User: The target is a four-helix bundle protein: MSRHEDLKVYQRAVDLVVEVYRFSGSLPGEEKFGLINQVRRAATSIPLNIAEGSSSSSSKVFNRYLETALGSGYEVKTILTICERLNYGDRELILKLMPELDEIIAMLKGLIKSLK

The starting binder is a nanobody: QLQLVESGGGLVQAGGSMRLSCAASRNIRLMTMGWHRQAPGKQRELVAKILFRLSDYADSVKGRFTISRDNTKNTVYLQMNSLKVEDTAVYYCAAFDNETLQYYWGQGTQVTVSS

Computed backbone of the complex, before any changes:
């Protein structure tokens, strides 16, 4: 039984990835290798780094992966901000995604602090 | 709410061993558990922490102290070996709930190492 699957931040990050795929599917097709690819890669990086870090043998190594996950969270936020300013994609989805992303970022910060 | 109760402290001679226990009032499986200590006139410092099977230690106690947990008993342990006078402090059990982002602290247990 994997321990990372029990963490709420992991579960919410996986759900966020699904919503990012929905949102990025509404972006212009010209962005297939641009913003679509970039936001999907950044979003999937969040739960993947939580999972990979949880398999490590030390809390310091886990924290390094969590820092990477946190950076990917900020990358998603930046890309969503760019999409908003370009008037790309479904505005209602951005309004739902941003608060959830902010909460995942807050949970990552808390977990990182607890392991320092 | 979570209650943490430390036990096992007391007086021990330098070079000796002691085991502290921290009993939690509910399930701690997903929490980051830790031991901190505060010597007189000093700031509280981290001694050891554990999440799942991942543990880490302050440099001053590495190789001498071991943190462990028994989730079936909702209990965290600190095995302290090769004790030094410098280890004298009040030892506090701490928990960080990764879902609510709340910290919880026990009341502390005194450890005194005599020379």
């Amino acid at each position: 039984m994997s321990r990372h699957e029990d963490l709420k931040v992991y579960q919410r990050a996986v759900d966020l990835v699904v919503e990012v795929y929905r949102f990025s599917g509404s972006l212009p097709g010209e962005e297939k290798f641009g913003l679509i690819n970039q936001v999907r890669r950044a979003a999937t990086s969040i739960p993947l780094n939580i999972a990979e870090g949880s398999s490590s043998s030390s809390s310091k190594v886990f924290n390094r992966y969590l820092e990477t996950a946190l950076g990917s969270g900020y990358e998603v936020k930046t890309i969503l901000t760019i999409c908003e300013r370009l008037n790309y994609g479904d505005r209602e989805l951005i309004l739902k995604l941003m608060p959830e992303l902010d909460e995942i970022i807050a949970m990552l910060k808390g977990l990182i602090k607890s392991l320092k | 709410q979570l209650q943490l109760v430390e036990s096992g402290g007391g007086l021990v001679q330098a070079g000796g061993s002691m085991r502290l226990s921290c009993a939690a009032s509910r399930n701690i499986r997903l929490m980051t558990m830790g031991w901190h200590r505060q010597a007189p006139g000093k700031q509280r410092e981290l001694v050891a922490k554990i999440l799942f099977r991942l543990s880490d230690y302050a440099d001053s106690v590495k190789g001498r102290f071991t943190i462990s947990r028994d989730n079936t008993k909702n209990t965290v342990y600190l095995q302290m070996n090769s004790l030094k006078v410098e280890d004298t402090a009040v030892y506090y059990c701490a928990a960080f709930d990764n879902e609510t982002l709340q910290y919880y602290w026990g009341q502390g247990t005194q450890v005194t190492v005599s020379s």

Where do they meet?

Model: CDR2 lies against the target's N-terminus and the stretch around S57 to F62, while CDR1 and CDR3 reach target D6, K8 and the helix carrying S114. Numbering is sequential along each chain. All structures and binding changes here are computed, and none is confirmed by measurement.

User: What does T32→H do in CDR1?

Model: T32 rests against target S114 and hydrogen-bonds to it. The variant underperforms in silico. It has no reliable modelled pose, but histidine may be too bulky to replace that small hydroxyl-bearing side chain.

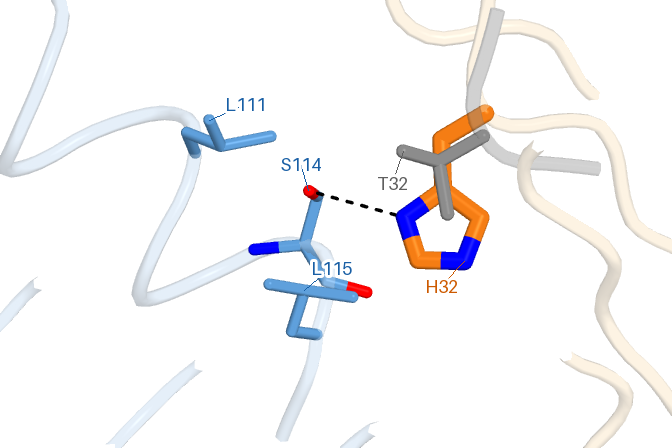
T32→H near target L111, S114 and L115, with the old side chain gray, the new one orange and target residues blue. The close-ups each come from a single predicted structure, whose polar contacts are dashed; the description keeps to bonds found in a majority of the models.

User: And F52→L in CDR2?

Model: F52 touches target R3 and L7. Predicted binding is about the same, so the parent sequence, the best so far, stays. Leucine meets target S2 and R3, perhaps an even trade.

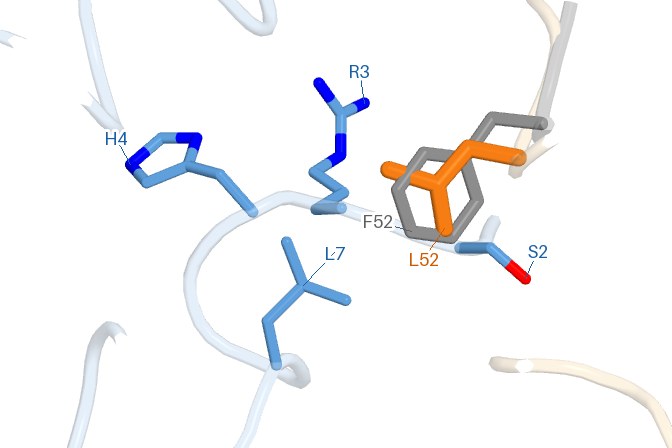
F52→L beside target S2, R3, H4 and L7.

User: What about L54→S?

Model: In CDR2, L54 lies along target S57, S58, S59 and F62. This variant is a better predicted binder and becomes the parent sequence. The serine touches target S59 and hydrogen-bonds to the backbone of target S56, while binder S55 gains backbone hydrogen bonds with target S57 and S59. A smaller side chain probably lets the backbones pair.

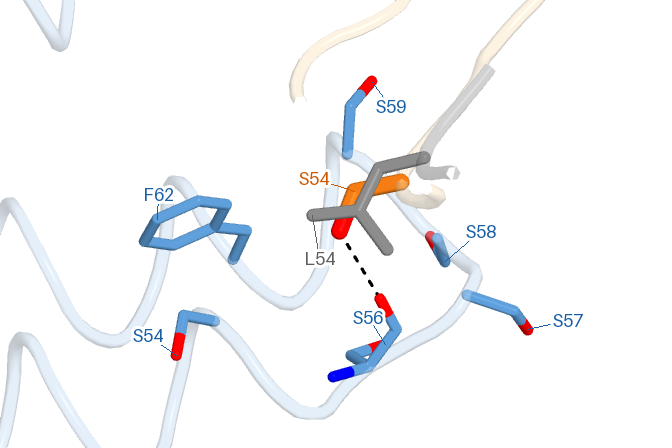
L54→S with target S56 to S59 and F62.

User: How does F52→W fare on that background?

Model: The phenylalanine sits against target R3 and L7, and replacing it with tryptophan gives a poorer predicted binder. Tryptophan keeps those neighbours and adds target H4, S54 and F62, so wider contact may come at the cost of crowding.

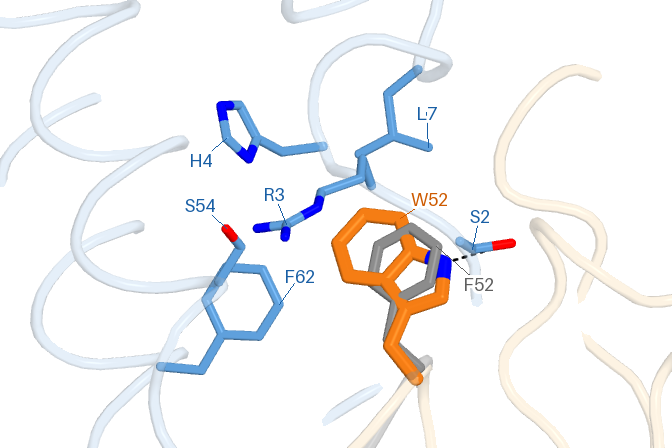
F52→W among target R3, H4, L7, S54 and F62.

User: Suppose L51→F and F52→R come together.

Model: L51 contacts target F62 and L115, and F52 contacts target R3 and L7. The pair underperforms badly in silico and yields no trustworthy pose. Bulk at 51 or a positive charge near target R3 could be responsible.

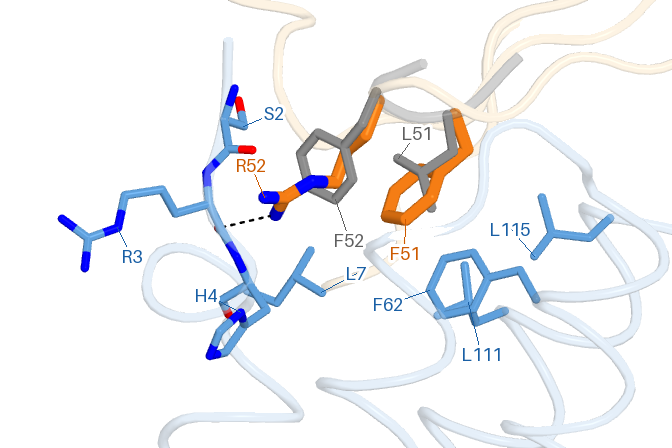
L51→F and F52→R near target R3, L7, F62 and L115.

User: What happens with R53→G?

Model: R53, in CDR2, sits near the like-charged target R3. The prediction is essentially unchanged, and arginine stays. Glycine only grazes target S56 and S57. Any relief from repulsion may be offset by a floppier loop.

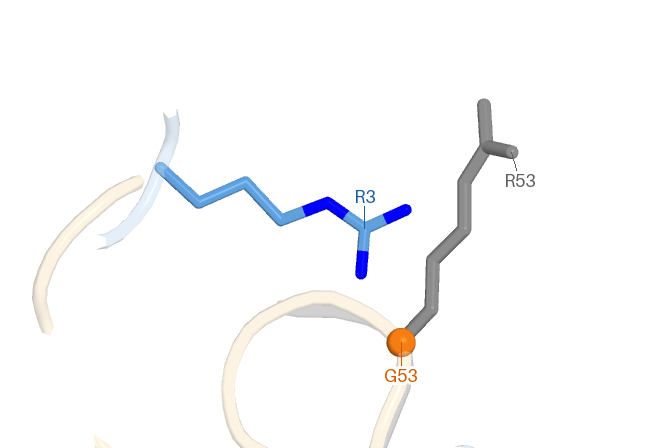
R53→G beside target R3.

User: And N98→L in CDR3?

Model: N98 makes only glancing contact with target L7, M107, L111 and S114. The variant is a far poorer predicted binder. Leucine settles against target L111, which does not explain the loss.

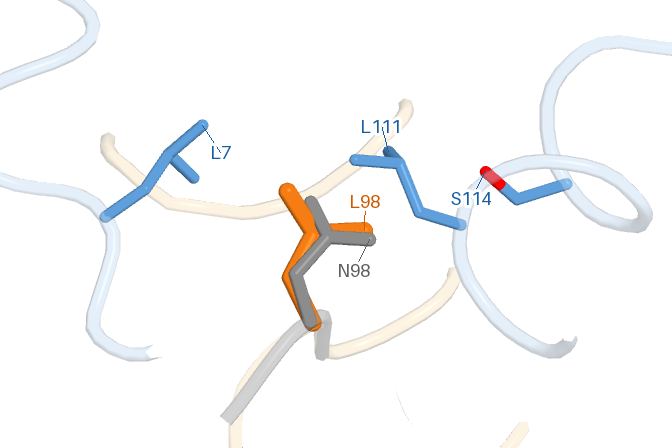
N98→L near target L7, L111 and S114.

User: What does F52→L do with binder S54 in place?

Model: F52 still touches target R3 and L7. Here the mutation outperforms the parent sequence in silico and is kept. Leucine reaches target S2, R3, H4 and L7, and binder L30, R53 and L101 gain contacts with target L7, S55 and A106, respectively. Serine at 54 may seat the loop so that leucine fits better, which would explain why context matters.

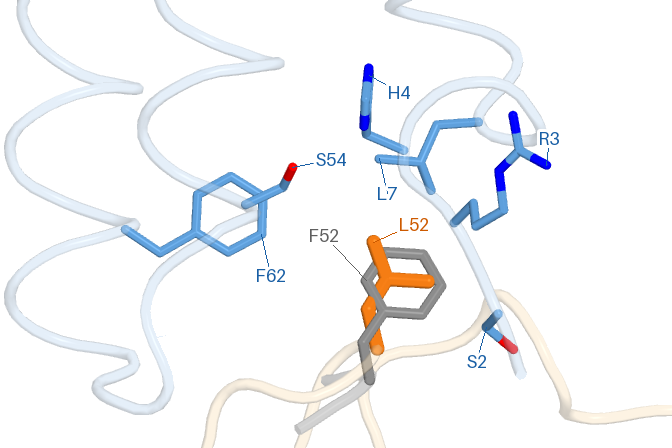
F52→L among target S2, R3, H4, L7 and F62.

User: How about L30→G with N98→M?

Model: L30, in CDR1, leans on target D6 and L7, and N98 on target L111. Together the mutations give a better predicted binder, and both carry forward. Glycine nearly lets go of the target, and binder R53 loses target S55, but methionine spans target L7, V9, M107 and L111. A flexible nonpolar chain plausibly suits that hydrophobic patch, though the gain belongs to the pair.

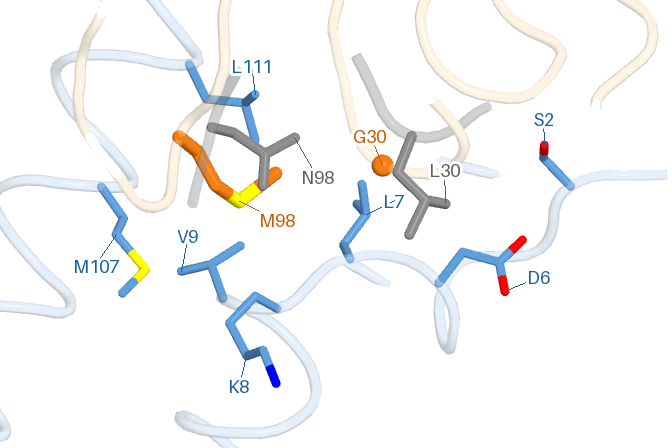
L30→G and N98→M with target D6, L7, V9, M107 and L111.

User: What comes of S55→I plus F96→M?

Model: Binder S55 pairs its backbone with target S57 and S59, while F96 in CDR3 covers target G110, L111 and S114. In silico, this variant underperforms by a wide margin. Isoleucine loses the pairing, M96 misses target L111, and binder M98 slips off target L7 and V9. Either mutation might unseat the loops.

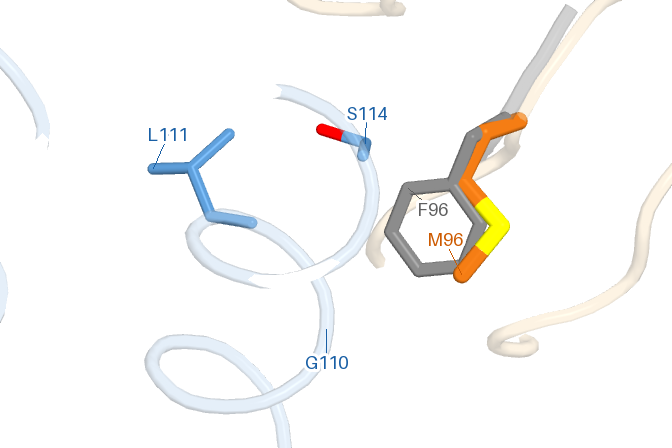
F96→M beside target G110, L111 and S114.

User: And M98→L alone?

Model: M98 spans target L7, V9, M107 and L111. Leucine makes a poorer predicted binder. It keeps those contacts except L7, suggesting that a shorter, branched chain cannot reach across the patch.

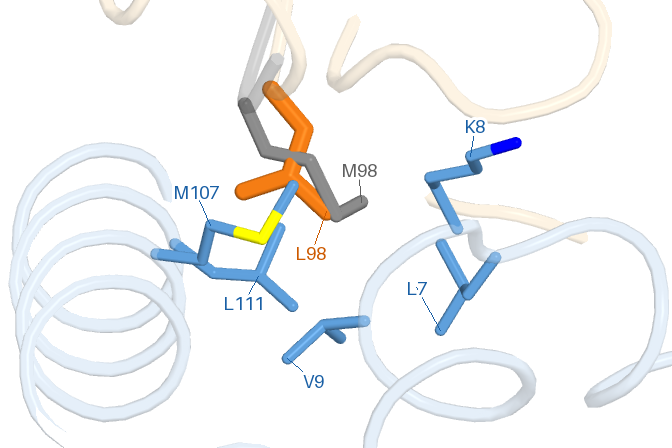
M98→L near target L7, V9, M107 and L111.

User: What if D56→I accompanies M98→L?

Model: D56, in CDR2, forms a salt bridge with target K60, and M98 covers the hydrophobic patch. The combination is a much poorer predicted binder, with no dependable pose. Since M98→L alone costs less, removing the salt bridge probably adds to the damage.

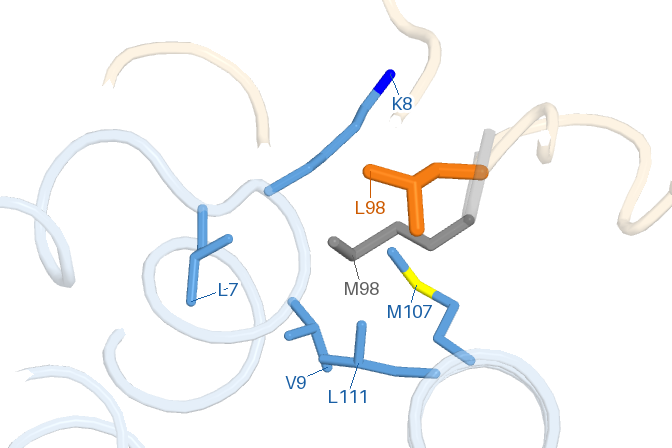
M98→L with target L7, K8, V9, M107 and L111.

User: How do K49→W and E99→S fare?

Model: K49, in CDR2, touches target L115 and hydrogen-bonds to its backbone, while E99 in CDR3 touches target K8. The variant underperforms heavily in silico, and its placement is uncertain. Tryptophan may fit poorly at the helix end, but the two effects cannot be separated.

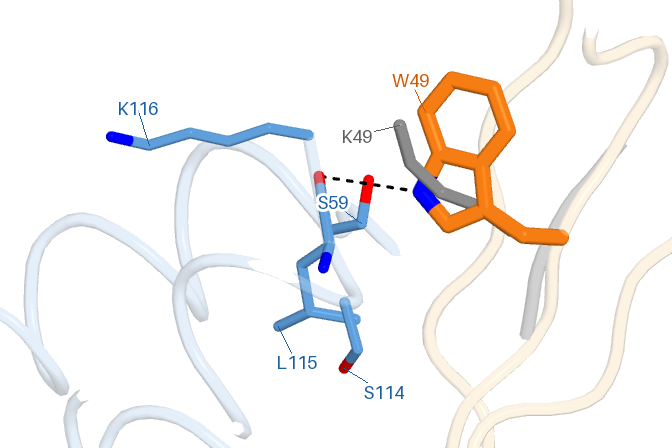
K49→W near target S59, S114, L115 and K116.

User: What about T32→P?

Model: T32 holds its hydrogen bond to target S114. Proline gives a far poorer predicted binder. It touches target L111 and S114 without that bond. Binder E99 gains a salt bridge to target K8, but binder S54 and M98 lose contacts. As with histidine, losing threonine's hydroxyl may matter, and proline may also distort the backbone.

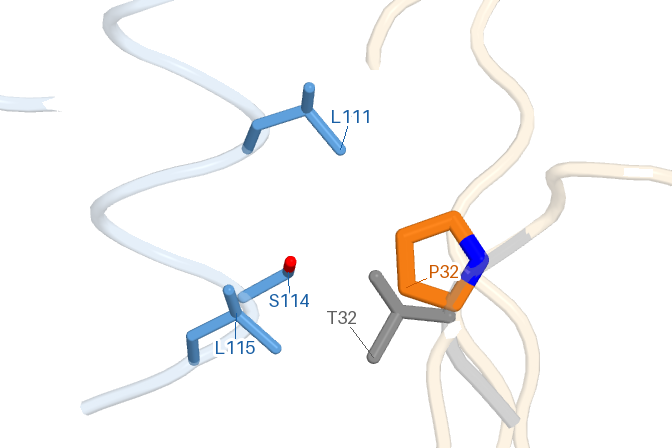
T32→P beside target L111, S114 and L115.

User: What does L52→F do now?

Model: L52 rests on target S2, R3 and L7. Restoring phenylalanine underperforms sharply in silico. The ring leaves target S2 and contacts target R3, D6, L7 and S54. Aromatic bulk seems less welcome here once the surrounding loops have changed.

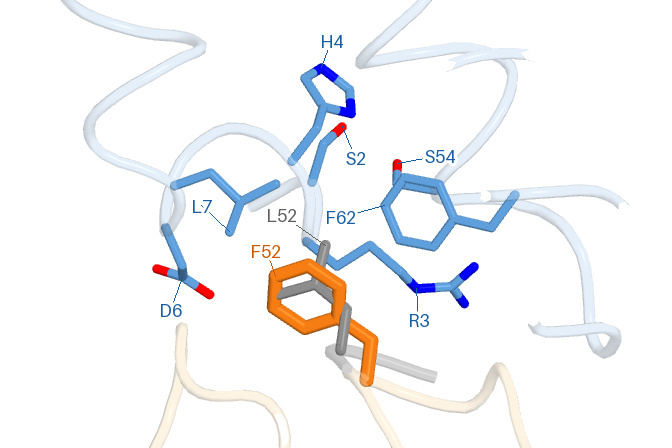
L52→F among target S2, R3, D6, L7 and S54.

User: And S54→Y with M98→Y?

Model: Binder S54 bonds to the backbone of target S56 and touches target S59 and F62, while M98 lies on the hydrophobic patch. The result is a much poorer predicted binder. Both tyrosines add contacts and hydrogen bonds, but binder K49 loses target L115 and binder L51 loses target F62. The large rings may displace their neighbours.

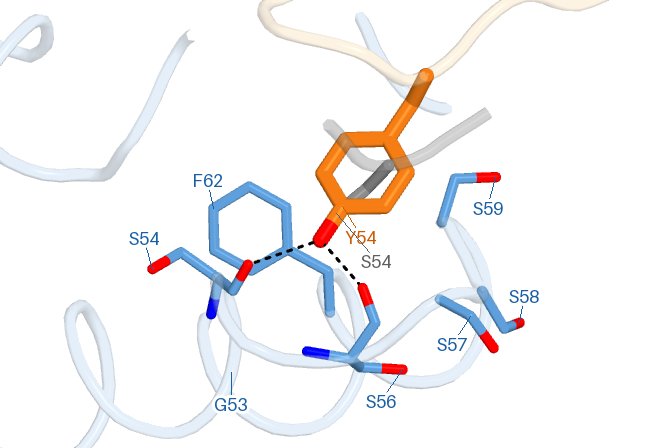
S54→Y with target G53, S54, S56 to S59 and F62.

User: What happens with L51→Y and D56→N?

Model: L51 nestles among target F62, L111 and L115, and D56 pairs with target K60. This variant greatly underperforms in silico, leaving no credible pose. A larger, more polar residue in that nonpolar space could be the cause, as could the missing charge.

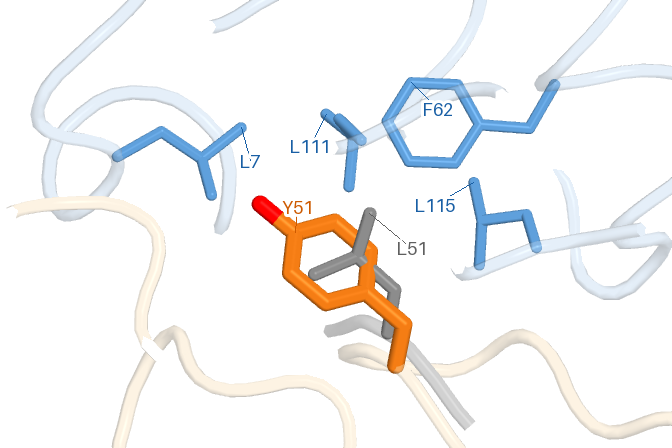
L51→Y near target L7, F62, L111 and L115.

User: How about L52→V?

Model: Leucine contacts target S2, R3 and L7. The valine variant is a poorer predicted binder. It touches the same residues, so the contacts alone do not explain the difference.

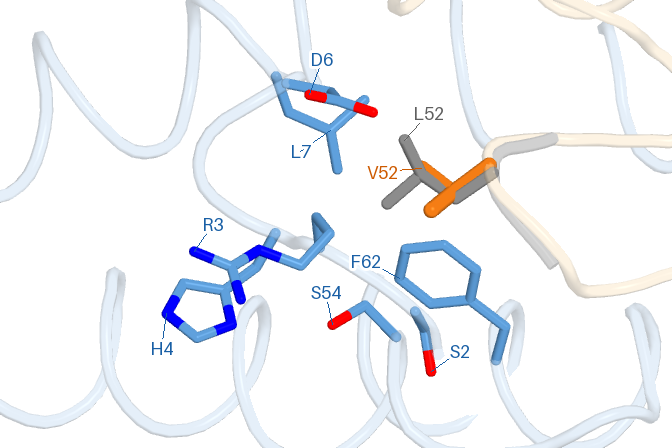
L52→V beside target S2, R3, H4 and L7.

User: Which design is best overall?

Model: The one carrying L30→G, F52→L, L54→S and N98→M, a far better predicted binder than the start, with a confidently modelled interface: QLQLVESGGGLVQAGGSMRLSCAASRNIRGMTMGWHRQAPGKQRELVAKILLRSSDYADSVKGRFTISRDNTKNTVYLQMNSLKVEDTAVYYCAAFDMETLQYYWGQGTQVTVSS

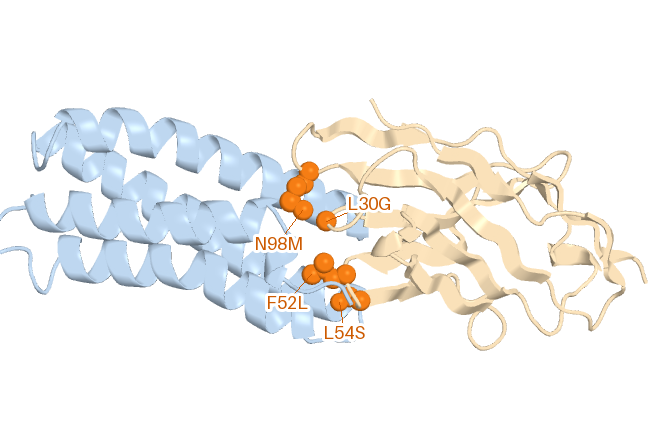
The whole final complex, target pale blue and binder pale orange, with side chains that differ from the start as orange spheres.

User: What does this target want from a binder?

Model: The predictions favor a small serine at binder 54, with binder S55 paired to the backbone of target S57 and S59. They also favor nonpolar side chains of the right size: leucine at 52 against the target's N-terminus, and methionine at 98, alongside glycine at 30, across target L7, V9, M107 and L111.

The favored design keeps T32 hydrogen-bonded to target S114. It also retains K49 at target L115, L51 at target F62, D56 at target K60 and F96 at target G110, although support for these comes only from paired mutations.

The predictions argue against aromatics or valine at binder 52, histidine or proline at 32, and leucine at 98. Bulk added for the sake of more contact is also best avoided, since a larger side chain can touch more of the target and still give a poorer predicted binder.